# Fitting a minibinder to a MIP18 family-like domain

Exposed loops pose an awkward chemical problem: a binder has to cover their greasy side chains without stranding the polar backbone and charges in between. This site on a bacterial MIP18 family-like domain-containing protein mixed prolines, methionines and tryptophans with acidic residues, across loops and neighboring helices. Every structure and outcome described here was computed rather than measured.

The target sequence: MREALKEVIDPEIGVNIVDLGLVYRIERTEARIVVTMTMTSPACPMAGVVIDDVQATLGELTSDALPVDVDLVWEPPWAPKMMSEAAREQMGWPIA

The starting minibinder, 74 residues long: GPPSSGPDAREWRMFMDYVARRLLELADRWAREDGHPFDPEKFYRILRREGPEAALRWLREAFAELYMARRRRQ

Modelled complex:
């Protein structure tokens, strides 16, 4: 599931939400999938679009049509250090 | 935000520079793939005349148009 979410781009940043470090947890039960995630800013105007894209992407992945809930959280607040090693390298951040 | 290392103006400046580079690259590529007009030189004209904040705002609006147009096709 996490790998599939690399197809979801944050339109304010131009980087997928996984490499940005926006996806905190993905939990699957027999009843549903819950994605716990954040945004780079509480003022992001595109958050609803991103949430819809997460739901659509994971919905296509499951054949049993499990509902996908997104739990948008603000703690811990996002910071650039939460980006993946690959994304930090592209930014020019020291890897080691 | 909560500090594991605290906010660093240099850190956020590097991030914002990266955002501009990423959006320019994606906008240029998606515009070519979708047959949508996009002029990266306009970013640099705004940067020179109005500064980096205005240039990035324009770029985000331009990319948002490409993003939403692509979503409507899919």
């Amino acid at each position: 599931m996490r790998e599939a979410l690399k197809e979801v781009i944050d339109p304010e940043i131009g980087v997928n939400i996984v490499d940005l470090g926006l996806v905190y947890r993905i939990e699957r039960t027999e009843a549903r999938i819950v994605v716990t995630m954040t945004m780079t800013s509480p003022a992001c105007p595109m958050a609803g679009v991103v949430i819809d894209d997460v739901q659509a992407t994971l919905g296509e992945l499951t054949s049993d049509a499990l509902p996908v809930d997104v739990d948008l959280v603000w703690e811990p607040p996002w910071a650039p250090k939460m980006m993946s090693e690959a994304a930090r390298e592209q930014m020019g951040w020291p890897i080691a | 935000g909560p500090p594991s290392s605290g906010p660093d103006a240099r850190e956020w400046r590097m991030f914002m520079d990266y955002v501009a580079r990423r959006l320019l690259e994606l906008a240029d590529r998606w515009a070519r793939e979708d047959g949508h007009p996009f002029d990266p030189e306009k970013f640099y004209r705004i940067l020179r005349r109005e500064g980096p904040e205005a240039a990035l705002r324009w770029l985000r609006e331009a990319f948002a148009e490409l993003y939403m147009a692509r979503r409507r096709r899919q």

Two binder helices formed the starting interface. Helix 1 laid W12, F15 and Y18 against a patch that included target W78, P80 and M91, while its R22 and L23 met the target loop spanning P11 to G14. Helix 3 reached from target E12 to D53, with an arginine paired to each. Every step modified the best design so far, called the incumbent.

## Step 1: S4N

Binder S4 sat in the N-terminal loop, without a lasting target contact. S4N left the predicted stability of the complex about unchanged. The asparagine found no partner either, and although binder R60 stopped packing against target E12, the starting design remained the incumbent.

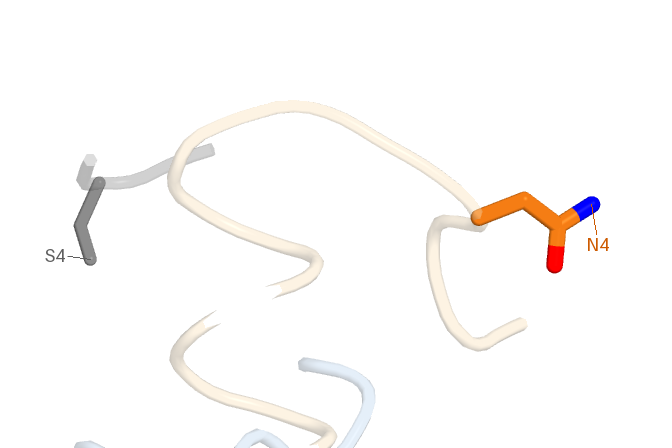
S4N, with the old side chain gray and the new one orange; target residues, blue in close-ups, are too distant to appear. These views use one predicted model apiece and draw its polar contacts as dashes; the discussion ignores those that don't recur across predictions.

## Step 2: S4Q

S4Q gave the same unengaged serine a longer amide side chain. It was neutral for predicted binding and was not kept. Binder W30 picked up a contact with target I9, but glutamine stayed unengaged, suggesting that position 4 offered an amide nothing to hold.

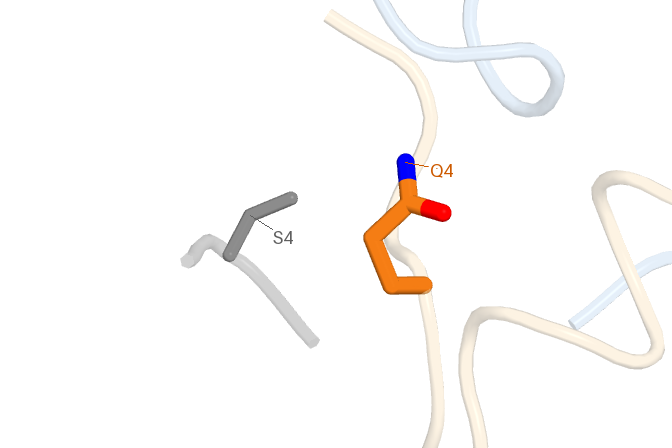
S4Q, with the old binder laid onto the new pose and no target residue within view.

## Step 3: G1L/P2K

G1L/P2K replaced the binder's first two residues, neither in steady contact with the target. Predicted affinity was lower than the incumbent's. L1 only grazed target S41 and P42, and K2 stayed free, so the contacts did not explain the loss.

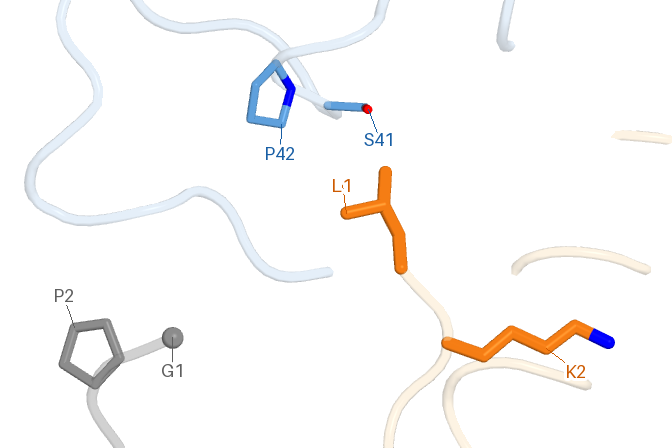
G1L/P2K with target S41 and P42, the old binder laid onto the new pose.

## Step 4: L23I

L23, on binder helix 1, rested against target I13 and G14. With L23I, the complex was expected to be less stable. Isoleucine kept I13 but lost G14, while binder W30 gained target I9 and binder R60 lost its packing on E12. Branching closer to the backbone may have suited both the helix and the target loop less well.

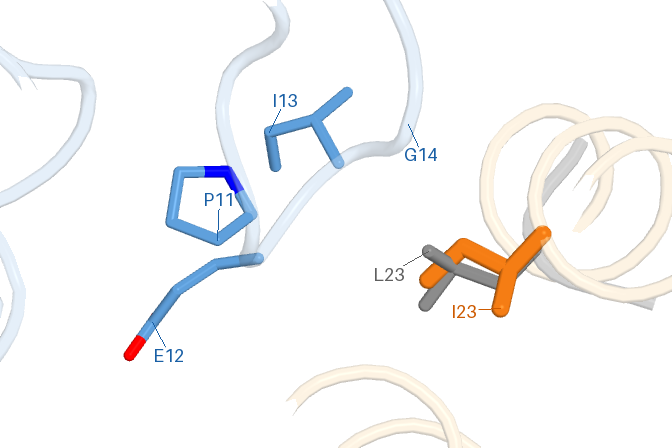
L23I beside target P11, E12, I13 and G14.

## Step 5: Y18S/F63E

Y18S/F63E removed a ring from each contacting helix. Binder Y18 had touched target V15, M83, Q90 and M91 and hydrogen-bonded to Q90, while F63 had covered target P11. The pair greatly destabilized the modelled complex, and no reliable pose emerged. Trading two aromatics for smaller polar groups probably left nonpolar surface uncovered, though their effects could not be separated.

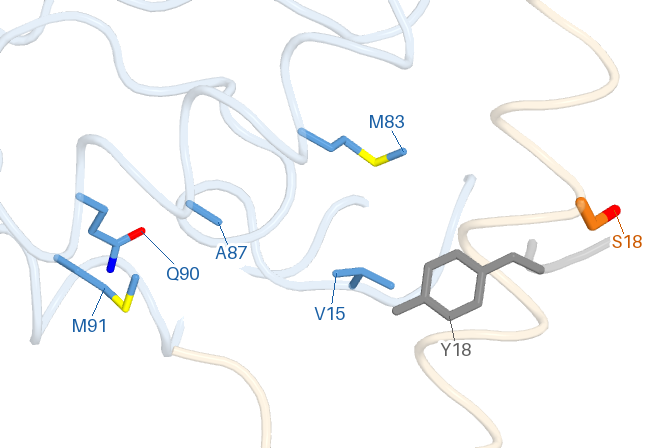
Y18S with target V15, M83, A87, Q90 and M91.

## Step 6: E11D/K42E

Binder E11, on helix 1, lay against target P80 and W93, whereas K42, on helix 2, had no steady partner. E11D/K42E was computed to be neutral for binding, and the incumbent stayed. The shorter aspartate retained W93 but gave up P80. E42 made no lasting contact, which may be why the charge reversal was tolerated.

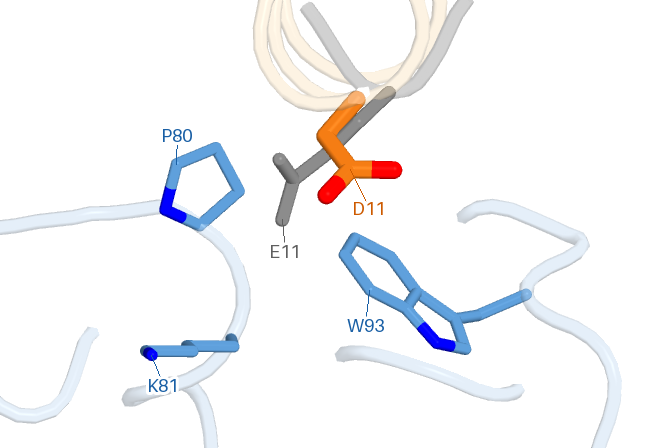
E11D with target P80, K81 and W93.

## Step 7: A69P

A69P put a proline into binder helix 3, replacing an alanine that did not engage the target. Predicted affinity was higher, and this variant became the incumbent.

P69 did not engage the target either, but the pose shifted. Binder E11 gained a salt bridge to target R88, W12 reached target A79, and F15 exchanged target M83 for T40. Binder Y18 lost its packing on V15 and its hydrogen bond to Q90. Proline lacks a backbone NH and tends to bend or end helices, so it may have helped by changing how the binder sat.

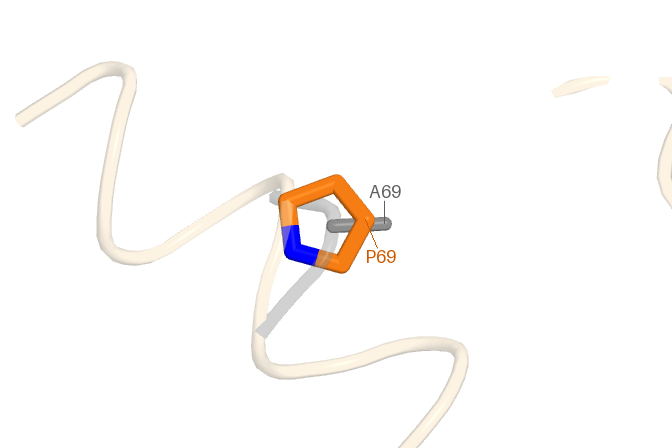
A69P, with the old binder laid onto the new pose and no target residue near enough to draw.

## Step 8: R22N/R60S

In the shifted pose, binder R22 hydrogen-bonded to the backbone of target P11, E12 and I13 and leaned on the latter two. Binder R60 touched target P45 and E12, forming a salt bridge with the glutamate. With R22N/R60S, the complex was expected to be about as stable as before, so the pair was not kept.

N22 held a hydrogen bond to the E12 backbone, S60 hydrogen-bonded to E12 and still touched P45, and binder F63 gained target M46. Small polar groups apparently served this loop adequately.

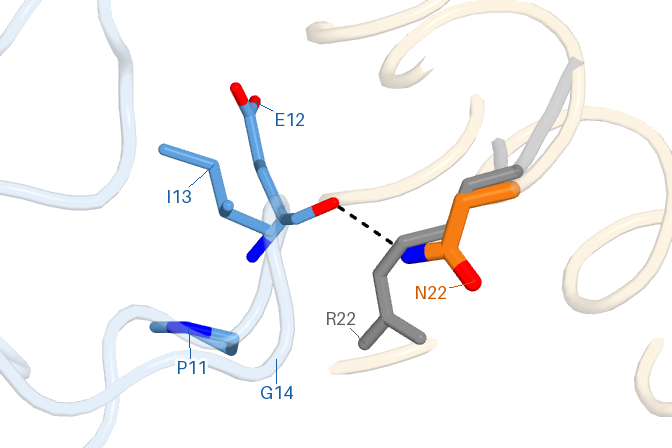
R22N against target P11, E12, I13 and G14.

## Step 9: W12F/L23H

On helix 1, binder W12 spread over target W78, A79 and P80, and L23 now touched target E12. W12F/L23H sharply destabilized the predicted complex, leaving no trustworthy pose. The smaller ring may have covered too little, or histidine may have fitted poorly in leucine's place; either or both could have been responsible.

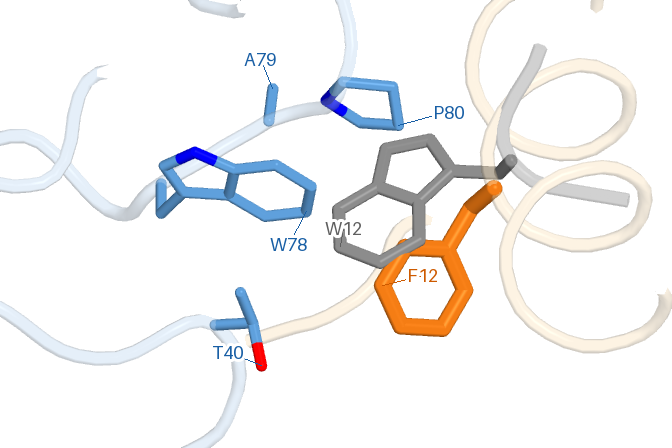
W12F with target T40, W78, A79 and P80.

## Step 10: D28S/W30Y

Further along binder helix 1, D28 and W30 had no persistent target contacts. D28S/W30Y was favorable for predicted binding and joined A69P in the incumbent. Neither new residue engaged the target, and binder E61 lost a contact with target P45. The contacts offered no explanation for the gain, and neither substitution could be credited alone.

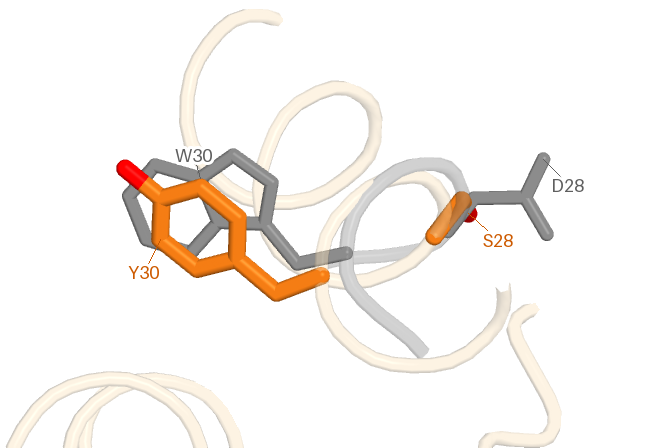
D28S/W30Y, with no target residue close enough to show.

## Step 11: Y18W/R22I

Binder Y18 now nestled against target I13 and M91 and hydrogen-bonded to the I13 backbone, while R22 bonded to the backbone from P11 to I13. Y18W/R22I had far lower predicted affinity than the incumbent, and the binder could not be placed with confidence. Isoleucine's side chain cannot hydrogen-bond, and tryptophan is bulkier than tyrosine and lacks its hydroxyl, so together they probably left the loop backbone unsatisfied.

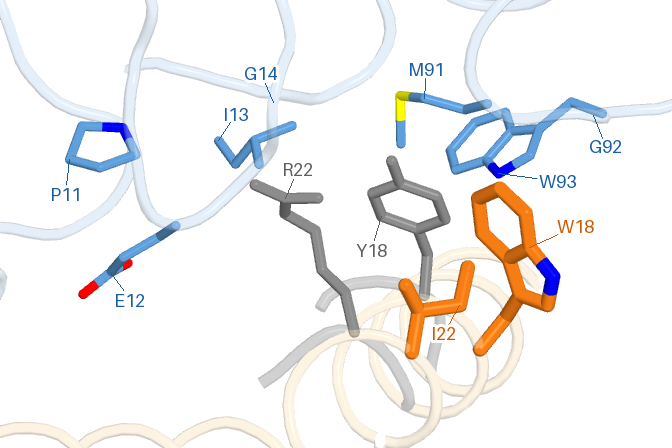
Y18W/R22I laid onto the earlier pose, with target P11 to G14 and M91 to W93.

## Step 12: R60S

R60S, on its own this time, replaced the helix 3 arginine that touched target P45 and paired with E12. The complex was expected to stay about as stable, and the incumbent stood. Serine hydrogen-bonded to E12 and preserved the P45 contact, suggesting that a neutral donor could stand in for the salt bridge.

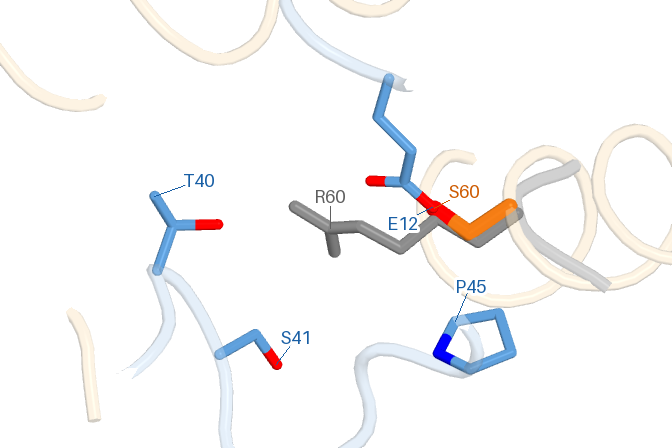
R60S with target E12, T40, S41 and P45.

## Step 13: R22N/R60S

R22N/R60S again removed both binder arginines around target E12, now in a design carrying D28S/W30Y. It left the modelled stability essentially unchanged and was not adopted. N22 bonded to the E12 backbone, S60 kept E12 and P45, and binder F15 regained target M83. Neither positive charge appeared essential.

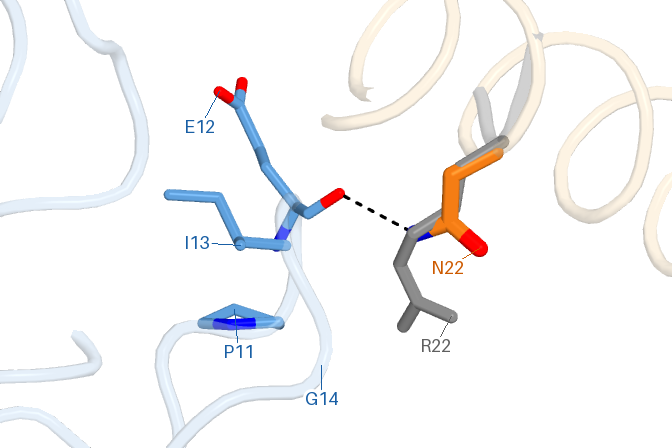
R22N beside target P11, E12, I13 and G14.

## Step 14: R22N/F63Y

R22N/F63Y changed the binder arginine holding the target's P11 to I13 backbone and the phenylalanine lying against target P11, E12 and M46. The combination was unfavorable for predicted binding. N22 again bonded to the E12 backbone. Y63 kept P11 and E12 and added a hydrogen bond to the P11 backbone, but lost M46. Because R22N had been tolerated alongside R60S, the added hydroxyl was a plausible cause, although F63Y was never tried alone.

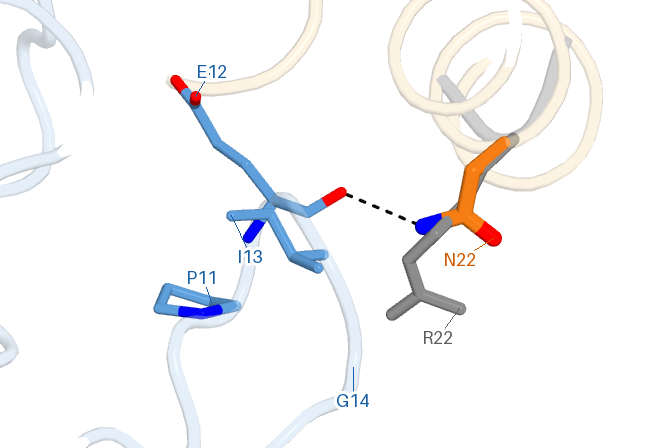
R22N with the target loop residues P11, E12, I13 and G14.

## Step 15: L26P

Binder L26, within helix 1, only brushed target P11. The L26P variant had lower computed affinity than the incumbent. P26 made no steady contact, and binder F63 lost P11, although R60 gained a hydrogen bond to target T40 and A64 reached target M46. Proline here may have distorted the helix that carried much of the interface.

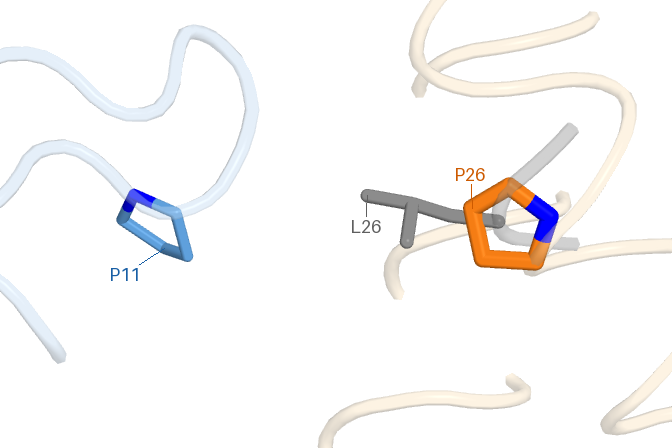
L26P near target P11.

## Step 16: R71M

R71, on binder helix 3, lay against target V49 and formed a salt bridge with D53. With R71M, the complex was predicted to be less stable. Methionine could not pair with D53 and scarcely reached V49, which likely outweighed a restored contact between binder E61 and target P45.

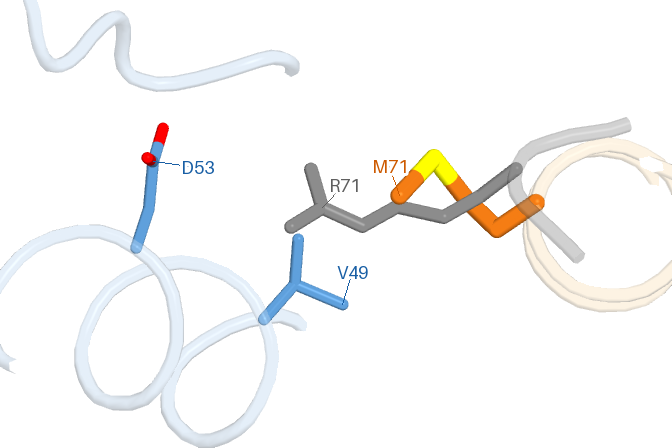
R71M with target V49 and D53.

## Step 17: E11S/L23R

Binder E11 touched target P80 and paired with R88, while L23 rested on target E12. E11S/L23R strongly destabilized the modelled complex. S11 touched P80 and W93 but had no salt bridge. R23 packed and paired with E12, which binder R60 released, and F15 gained target M83. The R23 bridge thus seemed merely to replace an existing one while the R88 bridge vanished, though neither substitution was isolated.

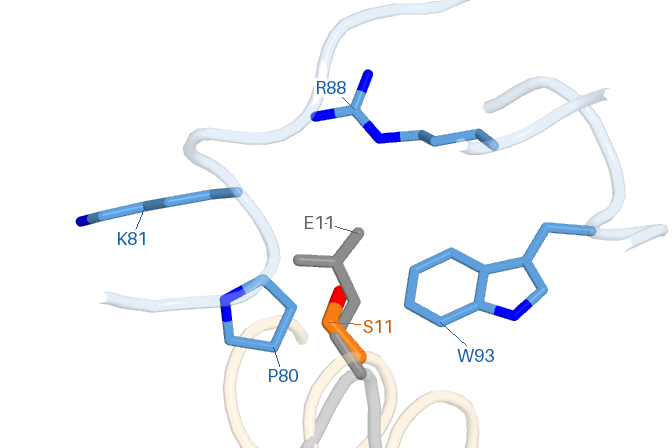
E11S with target P80, K81, R88 and W93.

## The final design: D28S/W30Y/A69P

The best design overall carried D28S/W30Y/A69P. It was predicted to bind far better than the start, with a confidently modelled interface, although none of the new side chains steadily touched the target.

Its sequence: GPPSSGPDAREWRMFMDYVARRLLELASRYAREDGHPFDPEKFYRILRREGPEAALRWLREAFAELYMPRRRRQ

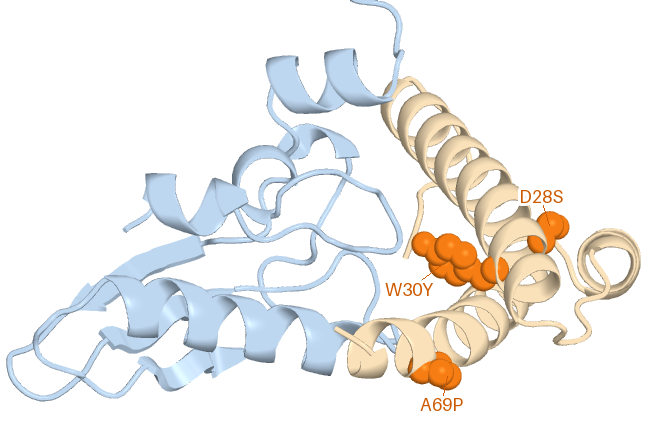
The final complex, with the target pale blue, the binder pale orange and the side chains changed from the start as orange spheres.

## What this target wants from a binder

The predictions favored an aromatic face on helix 1: binder W12 over target W78 to P80, F15 among target I13, W78, P80, M91 and W93, and Y18 packing on target I13 and M91 while bonding to the I13 backbone. On helix 3, binder F63 and Y67 covered target P11 and M46. F15 and Y67 were never varied, and the other rings only in pairs.

Around target E12, the models favored hydrogen-bond donors at binder positions 22 and 60, charged or neutral, with leucine at 23. Position 71 did better with an arginine facing target D53 than with methionine. Binder E11 paired with target R88, though the value of that bridge alone remained uncertain.

The predictions argued against proline at 26, isoleucine at 23, G1L/P2K, E11S/L23R, and every tested pair that altered W12, Y18 or F63. They favored keeping those interface side chains and seeking gains at nearby positions outside the contact surface.